Fitting a nanobody to a YCII-related domain protein

Burying a greasy protein surface is usually favorable, but burying the polar groups beside it has a cost unless they find new partners. This site on a YCII-related domain-containing protein poses both sides of that problem, with leucine, valine and proline lying among glutamines and charged residues. Here we compare variants of a 125-residue nanobody against it. Every structure and every effect on binding comes from computation rather than experiment.

The target sequence: MGISPVAFAVELTFRDARQVRRSIHLAHREYWRPLAEQGVLVGTGPWADGSGVLLICQVPDEAAARDLVRGDPYVRSQSVAEVRIRQWHVLLGVPEGERVPGMVRPRDGQSAEAARSREPLTPHEHRIALMMLEGMTNRQIAEHFSVSTRAVELHITRIYRKLDIGRRAQLAAAMPWGQRSYL

The starting nanobody: DVQLVESGGGLVQAGGSLRLSCAASGFTIRNSIMYWGRQAPGKGREWVSGIIVVVGVTAYASSVKGRFTISRDNAKNTLYLQMNNLKPEDTALYYCAKPKGRGSFNSFNEDSLYWGQGTQVTVSS

The predicted pose of the binder on its target:
């Protein structure tokens, strides 16, 4: 019998979510991506109101969880007002060490063709994709960024190309971090 | 081929120190979780320490915390275990391990890990 599953729910609450720069959101994703691939991060995503993020980590103890969190770009940039860590036991819905949210590197991706066709979304493209998933029209997105609807359409075309999809209905399934990206 | 080769074991008096090494080949340790484990005579295998190499986050069994330090040298693709203040109950075959696939830091199952051959540590009274 091996070590029993132990997980920690980590809640990071932003001081002011609107002041967290895109570069910090990207750095946060890049910090956790290899940890998700290794099975250390079970899952993560922002709260619906955008006030913070939840991280589910499989580590042996709370000290290890705190050490991981100290490395998080949100924490290092002092964007976080509160860190709350609680141990919890996985009962249903997440296989031990098997779930790797946001993993986008299949073995076929070693070919030059696969590498060229899998260029990641930029932070701006990610933000537009999230607005599309929330049901915003191209006009609403354009108004938000103070740009033309034509500019938004060009970004959407690039998003579809990078995700290898042809229509809006496919967007949620194609997003690099499962169905969501951080803010 | 994944290979893990431990060294640095030996006979030491209680209170002494040893440094174990694990030379890894067939993969890059930076991309993996790495473990030290041990098996004492007449006992099952026991997890000793682990490290999430890419970020340097470590964890230790309560029986060795404060006395043992796991570390690595990514350039040499080598894992280390510095063992201080050794006790007779630390006598065991010590081996390093890594998950075969996408394992969690919480999974220490013999069938899910690659293991080295081990290096004997004997602590005399």
């Amino acid at each position: 019998m091996g070590i029993s599953p132990v997980a920690f729910a980590v809640e990071l609450t932003f001081r002011d979510a609107r002041q967290v720069r895109r570069s910090i959101h990207l750095a946060h994703r890049e910090y956790w991506r290899p940890l998700a691939e290794q099975g250390v991060l079970v899952g993560t995503g922002p709260w619906a109101d955008g006030s913070g993020v939840l991280l589910i980590c499989q580590v042996p103890d709370e000290a290890a969880a705190r050490d991981l969190v100290r490395g998080d770009p949100y924490v290092r940039s002092q964007s976080v007002a509160e860190v709350r860590i609680r141990q919890w036991h996985v009962l249903l819905g997440v296989p031990e060490g098997e779930r790797v949210p946001g993993m986008v590197r299949p073995r076929d991706g070693q070919s030059a063709e696969a590498a060229r066709s899998r260029e990641p979304l930029t932070p701006h493209e990610h933000r537009i994709a999230l607005m599309m998933l929330e049901g915003m029209t191209n006009r609403q997105i354009a108004e938000h960024f103070s740009v033309s609807t034509r500019a938004v359409e060009l970004h959407i075309t690039r998003i579809y190309r990078k995700l290898d999809i042809g229509r809006r209905a496919q967007l949620a399934a194609a997003m690099p971090w499962g169905q969501r990206s951080y803010l | 081929d994944v290979q893990l080769v431990e060294s640095g074991g030996g006979l030491v008096q209680a209170g002494g120190s040893l440094r174990l090494s694990c030379a890894a080949s067939g993969f890059t340790i930076r991309n993996s979780i790495m473990y030290w484990g041990r098996q004492a005579p007449g006992k099952g295998r026991e997890w000793v320490s682990g490290i999430i190499v890419v970020v340097g986050v470590t964890a230790y069994a309560s029986s060795v915390k404060g006395r043992f330090t796991i570390s690595r040298d990514n350039a040499k693709n080598t894992l280390y275990l510095q063992m201080n203040n050794l006790k007779p109950e630390d006598t065991a075959l010590y081996y390093c391990a890594k998950p075969k696939g996408r394992g969690s830091f919480n999974s220490f199952n013999e069938d899910s890990l690659y293991w080295g051959q081990g290096t004997q540590v004997t602590v005399s009274s």

Residues are numbered sequentially along each chain, not by an antibody scheme. In the starting model, the binder's CDR2 loop sets I52, V55 and V57 against a largely hydrophobic, helical patch, while CDR3 lies along target Q58, V59 and P60. Each design makes one substitution in the running best.

If the binder undergoes N106→G in CDR3, its complex with the target is predicted to form more readily. The asparagine hydrogen-bonds to the backbone of target V6 and rests against V6, Q58 and V59, whereas glycine only brushes target I3 and P60. But the pose shifts: binder F105 gains a backbone-to-backbone hydrogen bond with target Q58, and binder V54 and R102 meet target P34 and Q38 respectively, while binder A59 eases off P60. Removing the side chain may let the loop settle more comfortably. This design becomes the running best.

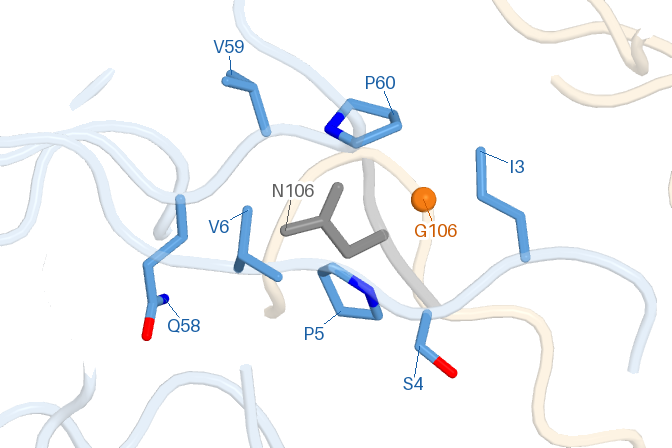
N106→G, with the old side chain in gray, the new residue in orange, and target residues including I3, V6, Q58 and P60 in blue. Only one of the repeated predictions is pictured each time, with dashes for its possible hydrogen bonds; the text goes by what most predictions agree on, which may be fewer bonds.

A note on F105→Y, next door in CDR3: predicted binding goes down. Phenylalanine lies against target V59 and P60, while tyrosine sits by G39 and Q58 and lacks the backbone hydrogen bond. The added hydroxyl probably suits the original nonpolar seat poorly. F105 stays.

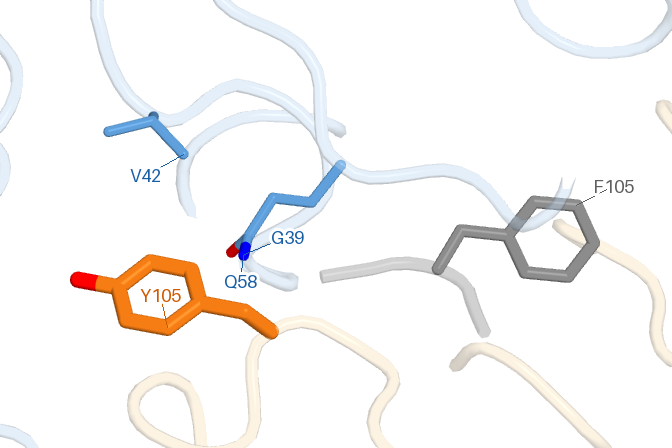
F105→Y near target G39, V42 and Q58, with the old binder laid onto the new pose.

Once F105→M is in place, the binder is expected to hold the target far more loosely. Methionine still reaches target P60 but gives up V59 and the hydrogen bond to Q58, and binder S104 loses Q58 as well. A new salt bridge from binder K65 to target D61 does not make up the difference. A flexible hydrophobic chain seems a poor stand-in for a flat ring, and the substitution is dropped.

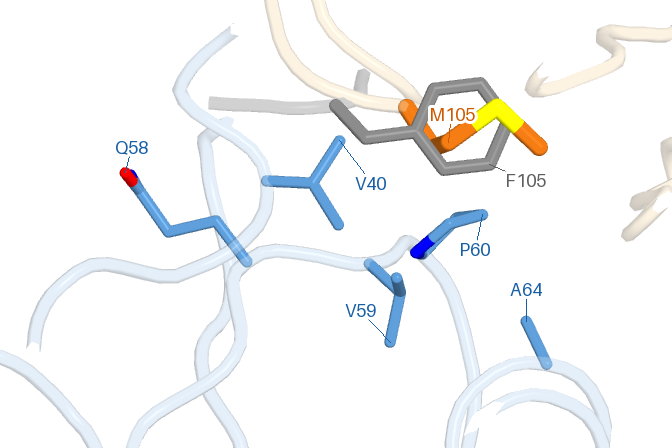
F105→M among target V40, Q58, V59, P60 and A64.

The G101→Y variant's modelled engagement with the target remains about steady. This CDR3 glycine only grazes target R99. Tyrosine reaches target M103 and R118 in a shifted pose, and binder R102 picks up target E98. The extra contacts bring no clear benefit, for reasons they do not reveal, so the running best keeps glycine.

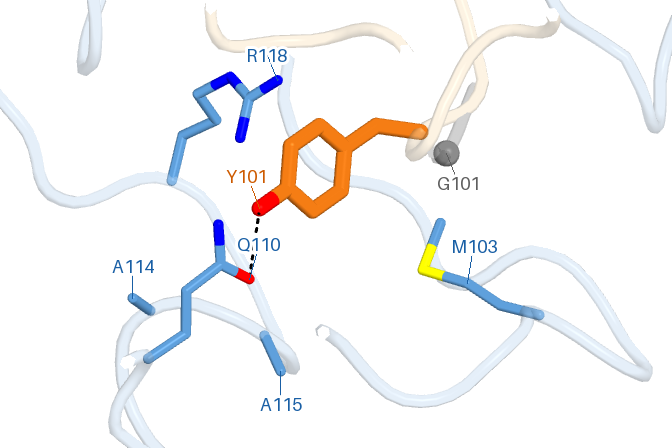
G101→Y near target M103, Q110 and R118, with the old binder laid onto the new pose.

If the binder undergoes F105→P, the complex is predicted to form far less readily. The variant cannot be placed reliably on the target, so its contacts are unknown. Proline removes the aromatic ring, restricts the backbone and has no amide hydrogen to donate, any of which could upset the fit along target Q58 to P60. Phenylalanine is retained.

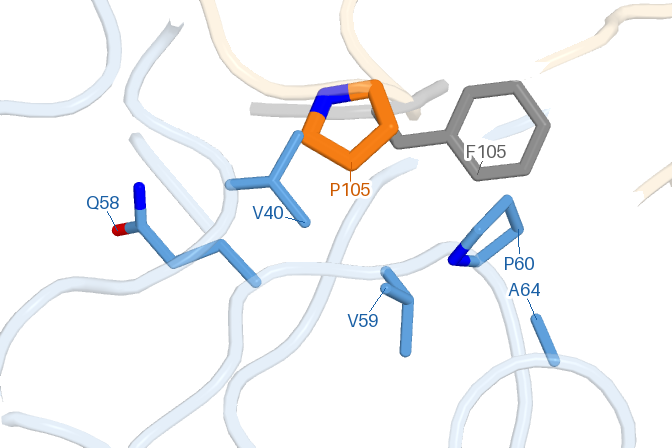
F105→P laid onto the earlier design's pose, beside target Q58, V59 and P60.

A note on F108→I, further along CDR3: computed binding stays roughly put. Either side chain merely skims target M1, although binder W47 gains contact with target P60 in the variant. So little of the ring is engaged that another hydrophobic group can apparently serve. The running best is unchanged.

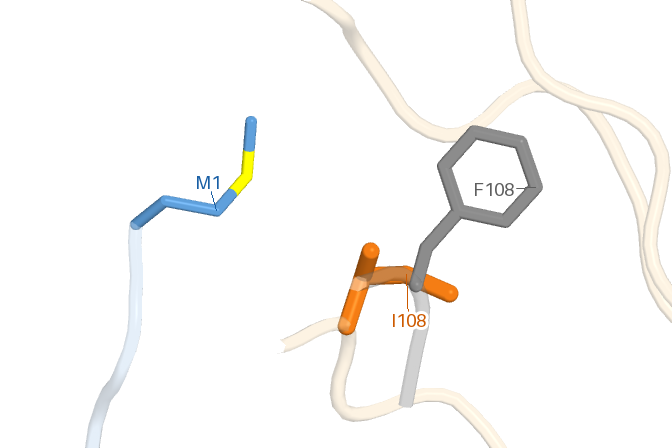
F108→I beside target M1.

With V57→Y in CDR2, the binder is expected to grip the target much more loosely. Valine nestles against target A64, D67 and L68 on a helix, and the tyrosine variant yields no trustworthy model of the complex. A plausible reading is that a large ring cannot fit where a small branched side chain sits. V57 stays.

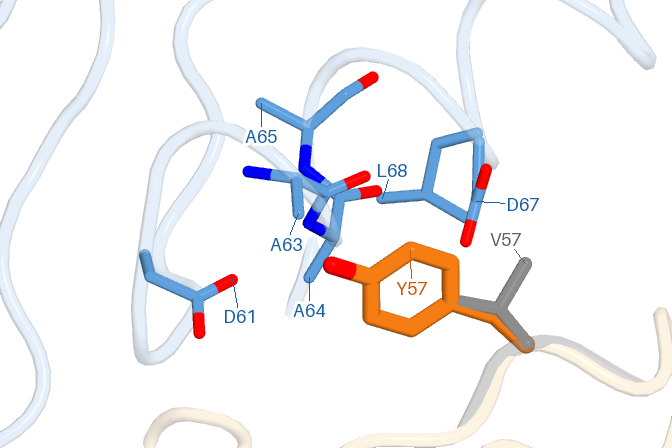
V57→Y laid onto the earlier design's pose, near target A64, D67 and L68.

The N109→D variant's predicted engagement holds more or less steady. Neither residue at this CDR3 position keeps up a contact with the target, which may be why the added negative charge matters little. Binder A59 regains target P60, but the substitution is not carried forward.

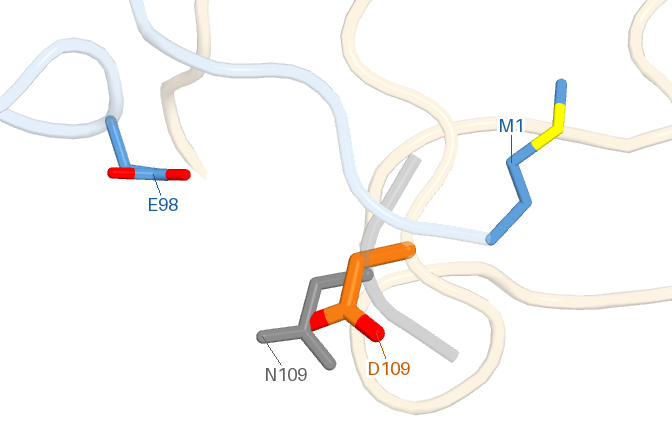
N109→D with target M1 and E98.

If the binder undergoes A59→T in CDR2, the complex is computed to form less readily. Alanine just reaches target P60, and threonine presses against it more fully. The contacts alone do not explain the loss, though a branched, hydroxyl-bearing side chain may be awkward beside the nonpolar proline ring. Alanine is kept.

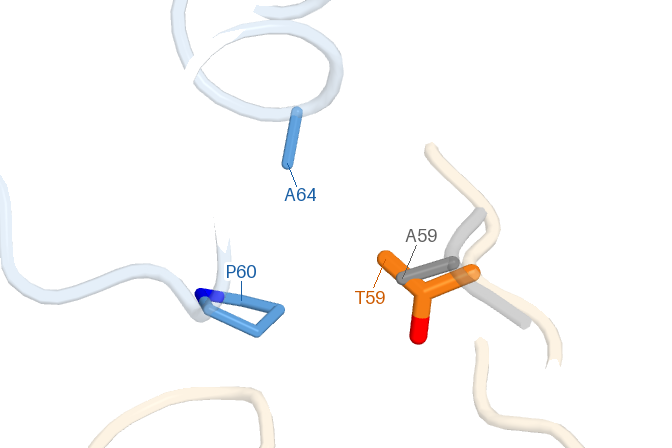
A59→T beside target P60 and A64.

A note on N31→Q in CDR1: predicted binding stays about where it is. Both residues make a hydrogen bond to target Q38 through the backbone, which presumably makes side-chain length unimportant. The running best keeps N31.

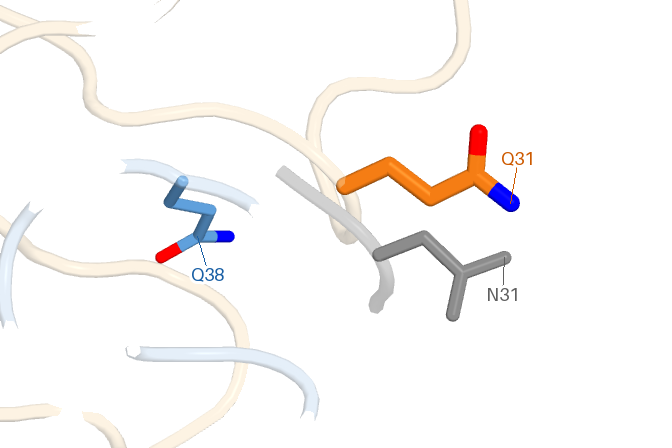
N31→Q beside target Q38.

Once S107→Q is made in CDR3, the binder is expected to bind much as before. Neither serine nor the longer glutamine has a lasting partner on the target in these models, so the swap probably trades one water-facing polar group for another. Serine stays.

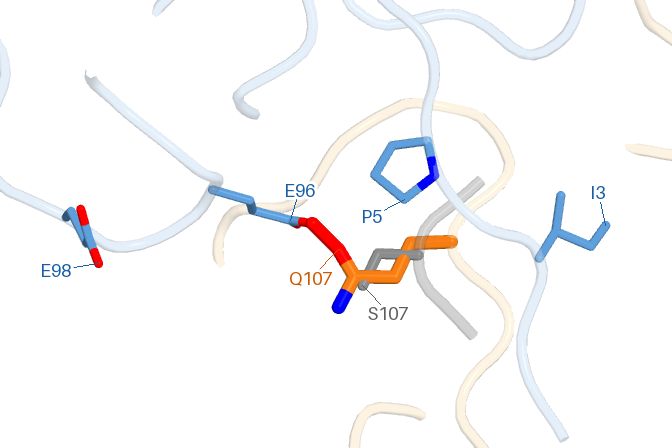
S107→Q with target I3, P5, E96 and E98.

The I52→L variant's modelled engagement fades. In CDR2, isoleucine contacts target V40 and L68, and leucine keeps both while adding L35. Its neighbors rearrange too: binder I33 loses target V40, binder F105 gains it, and binder A59 meets target P60. Since leucine and isoleucine are the same size, the position of the branch probably matters to how this cluster fits. I52 is retained.

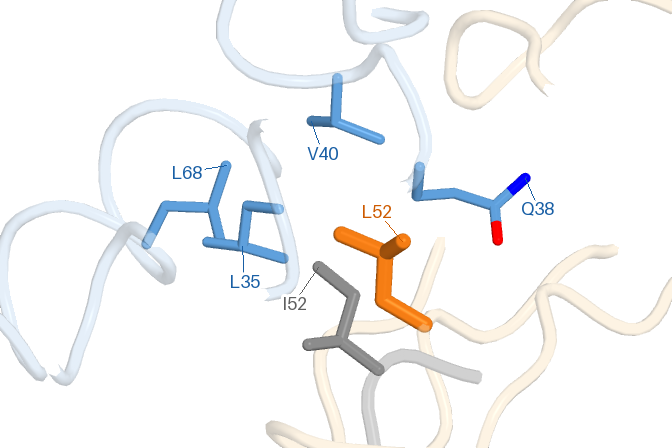
I52→L among target L35, Q38, V40 and L68.

If the binder undergoes S104→G in CDR3, the complex is predicted to form more readily. Serine leans on target Q58, while glycine makes only glancing contact with Q38, G39, V40 and Q58. Around it, binder I33 gains target Q38, binder F105 gains target A64 and binder F108 gains target I3, although a backbone hydrogen bond between binder G103 and target Q38 is lost. A smaller, more flexible residue may allow the hydrophobic side chains to seat better. This design becomes the running best.

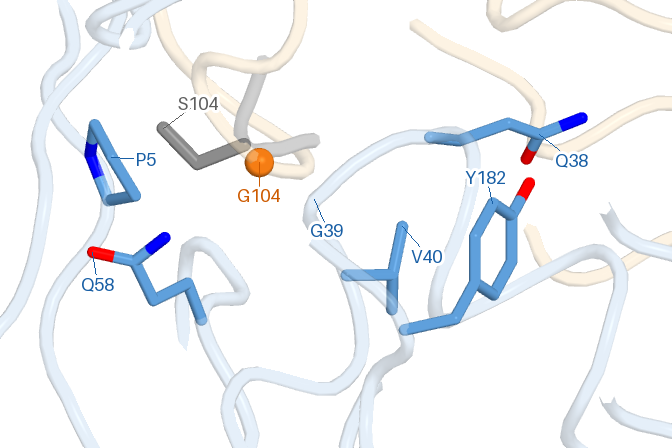
S104→G near target Q38, G39, V40 and Q58.

A note on I52→F: predicted binding drops sharply. No dependable pose emerges to show what replaces isoleucine's contacts with target V40 and L68. Phenylalanine is amply hydrophobic, so its bulk and shape are the likelier problem. The substitution is dropped.

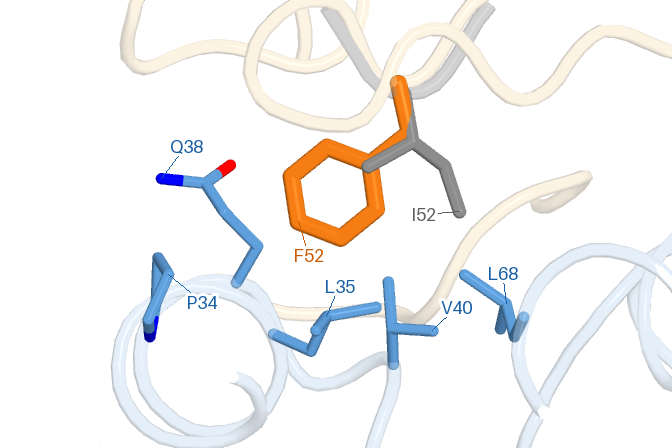
I52→F with target P34, L35, V40 and L68.

With V55→M in CDR2, the binder is expected to hold the target more loosely. Methionine keeps valine's contacts with target Y31 and L35 and extends to L68, while binder I52 gains target L35. These additions do not account for the decline, but ordering a long, flexible side chain may cost more than it returns. V55 stays.

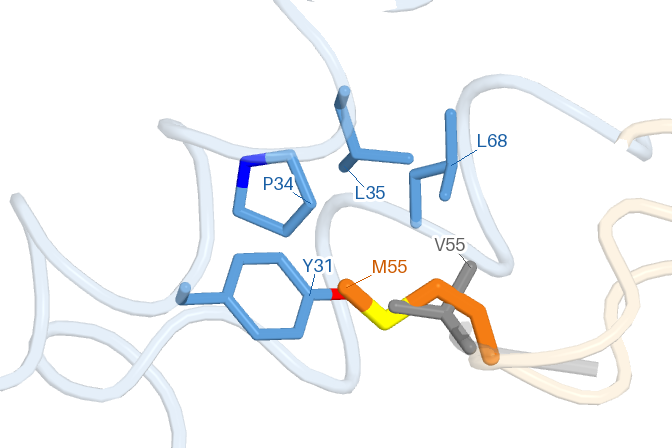
V55→M among target Y31, P34, L35 and L68.

The I52→S variant's predicted engagement fades steeply, and its position on the target is uncertain. Small, polar serine probably cannot cover target V40 and L68 as isoleucine does. Together with leucine and phenylalanine, it suggests that this position needs both hydrophobicity and a particular shape. Isoleucine is kept.

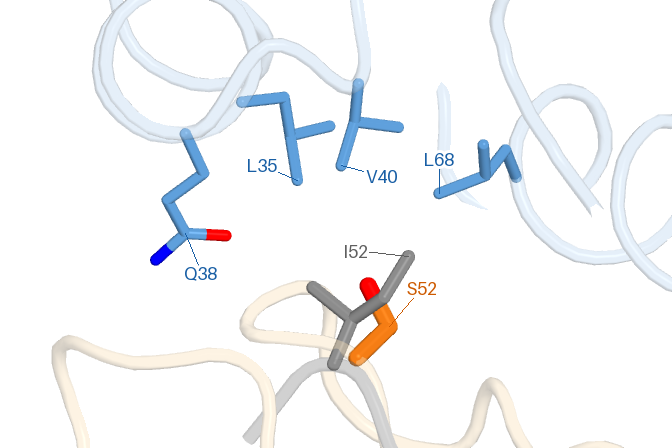
I52→S laid onto the earlier design's pose, near target L35, V40 and L68.

The best design overall is N106→G + S104→G. Its predicted binding is far better than that of the starting nanobody, and its interface is modelled with moderate confidence.

Its sequence: DVQLVESGGGLVQAGGSLRLSCAASGFTIRNSIMYWGRQAPGKGREWVSGIIVVVGVTAYASSVKGRFTISRDNAKNTLYLQMNNLKPEDTALYYCAKPKGRGGFGSFNEDSLYWGQGTQVTVSS

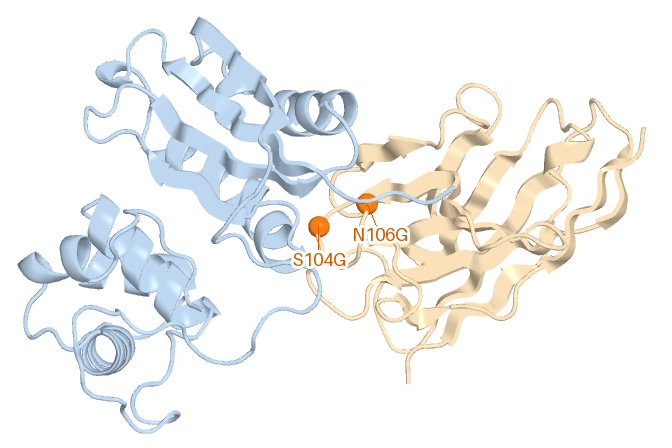
The whole final complex, with the target in pale blue, the binder in pale orange and the N106→G + S104→G positions as orange spheres.

For this target, the predictions favor compact, branched hydrophobic side chains in CDR2: binder I52 against target V40 and L68, binder V55 against target Y31 and L35, and binder V57 against target A64, D67 and L68. Alanine is preferred to threonine at binder position 59, beside target P60. In CDR3 they favor phenylalanine at 105, with its ring on target V59, P60 and A64 and its backbone bonded to Q58, flanked by glycines that seem to help it settle.

The swaps tried at binder positions 31, 101, 107, 108 and 109 make little predicted difference. The changes to avoid are extra bulk at the CDR2 contacts, a polar or differently branched residue at 52, and tyrosine, methionine or proline at 105. In these models, a close match of shape appears to count for more than reaching additional target residues.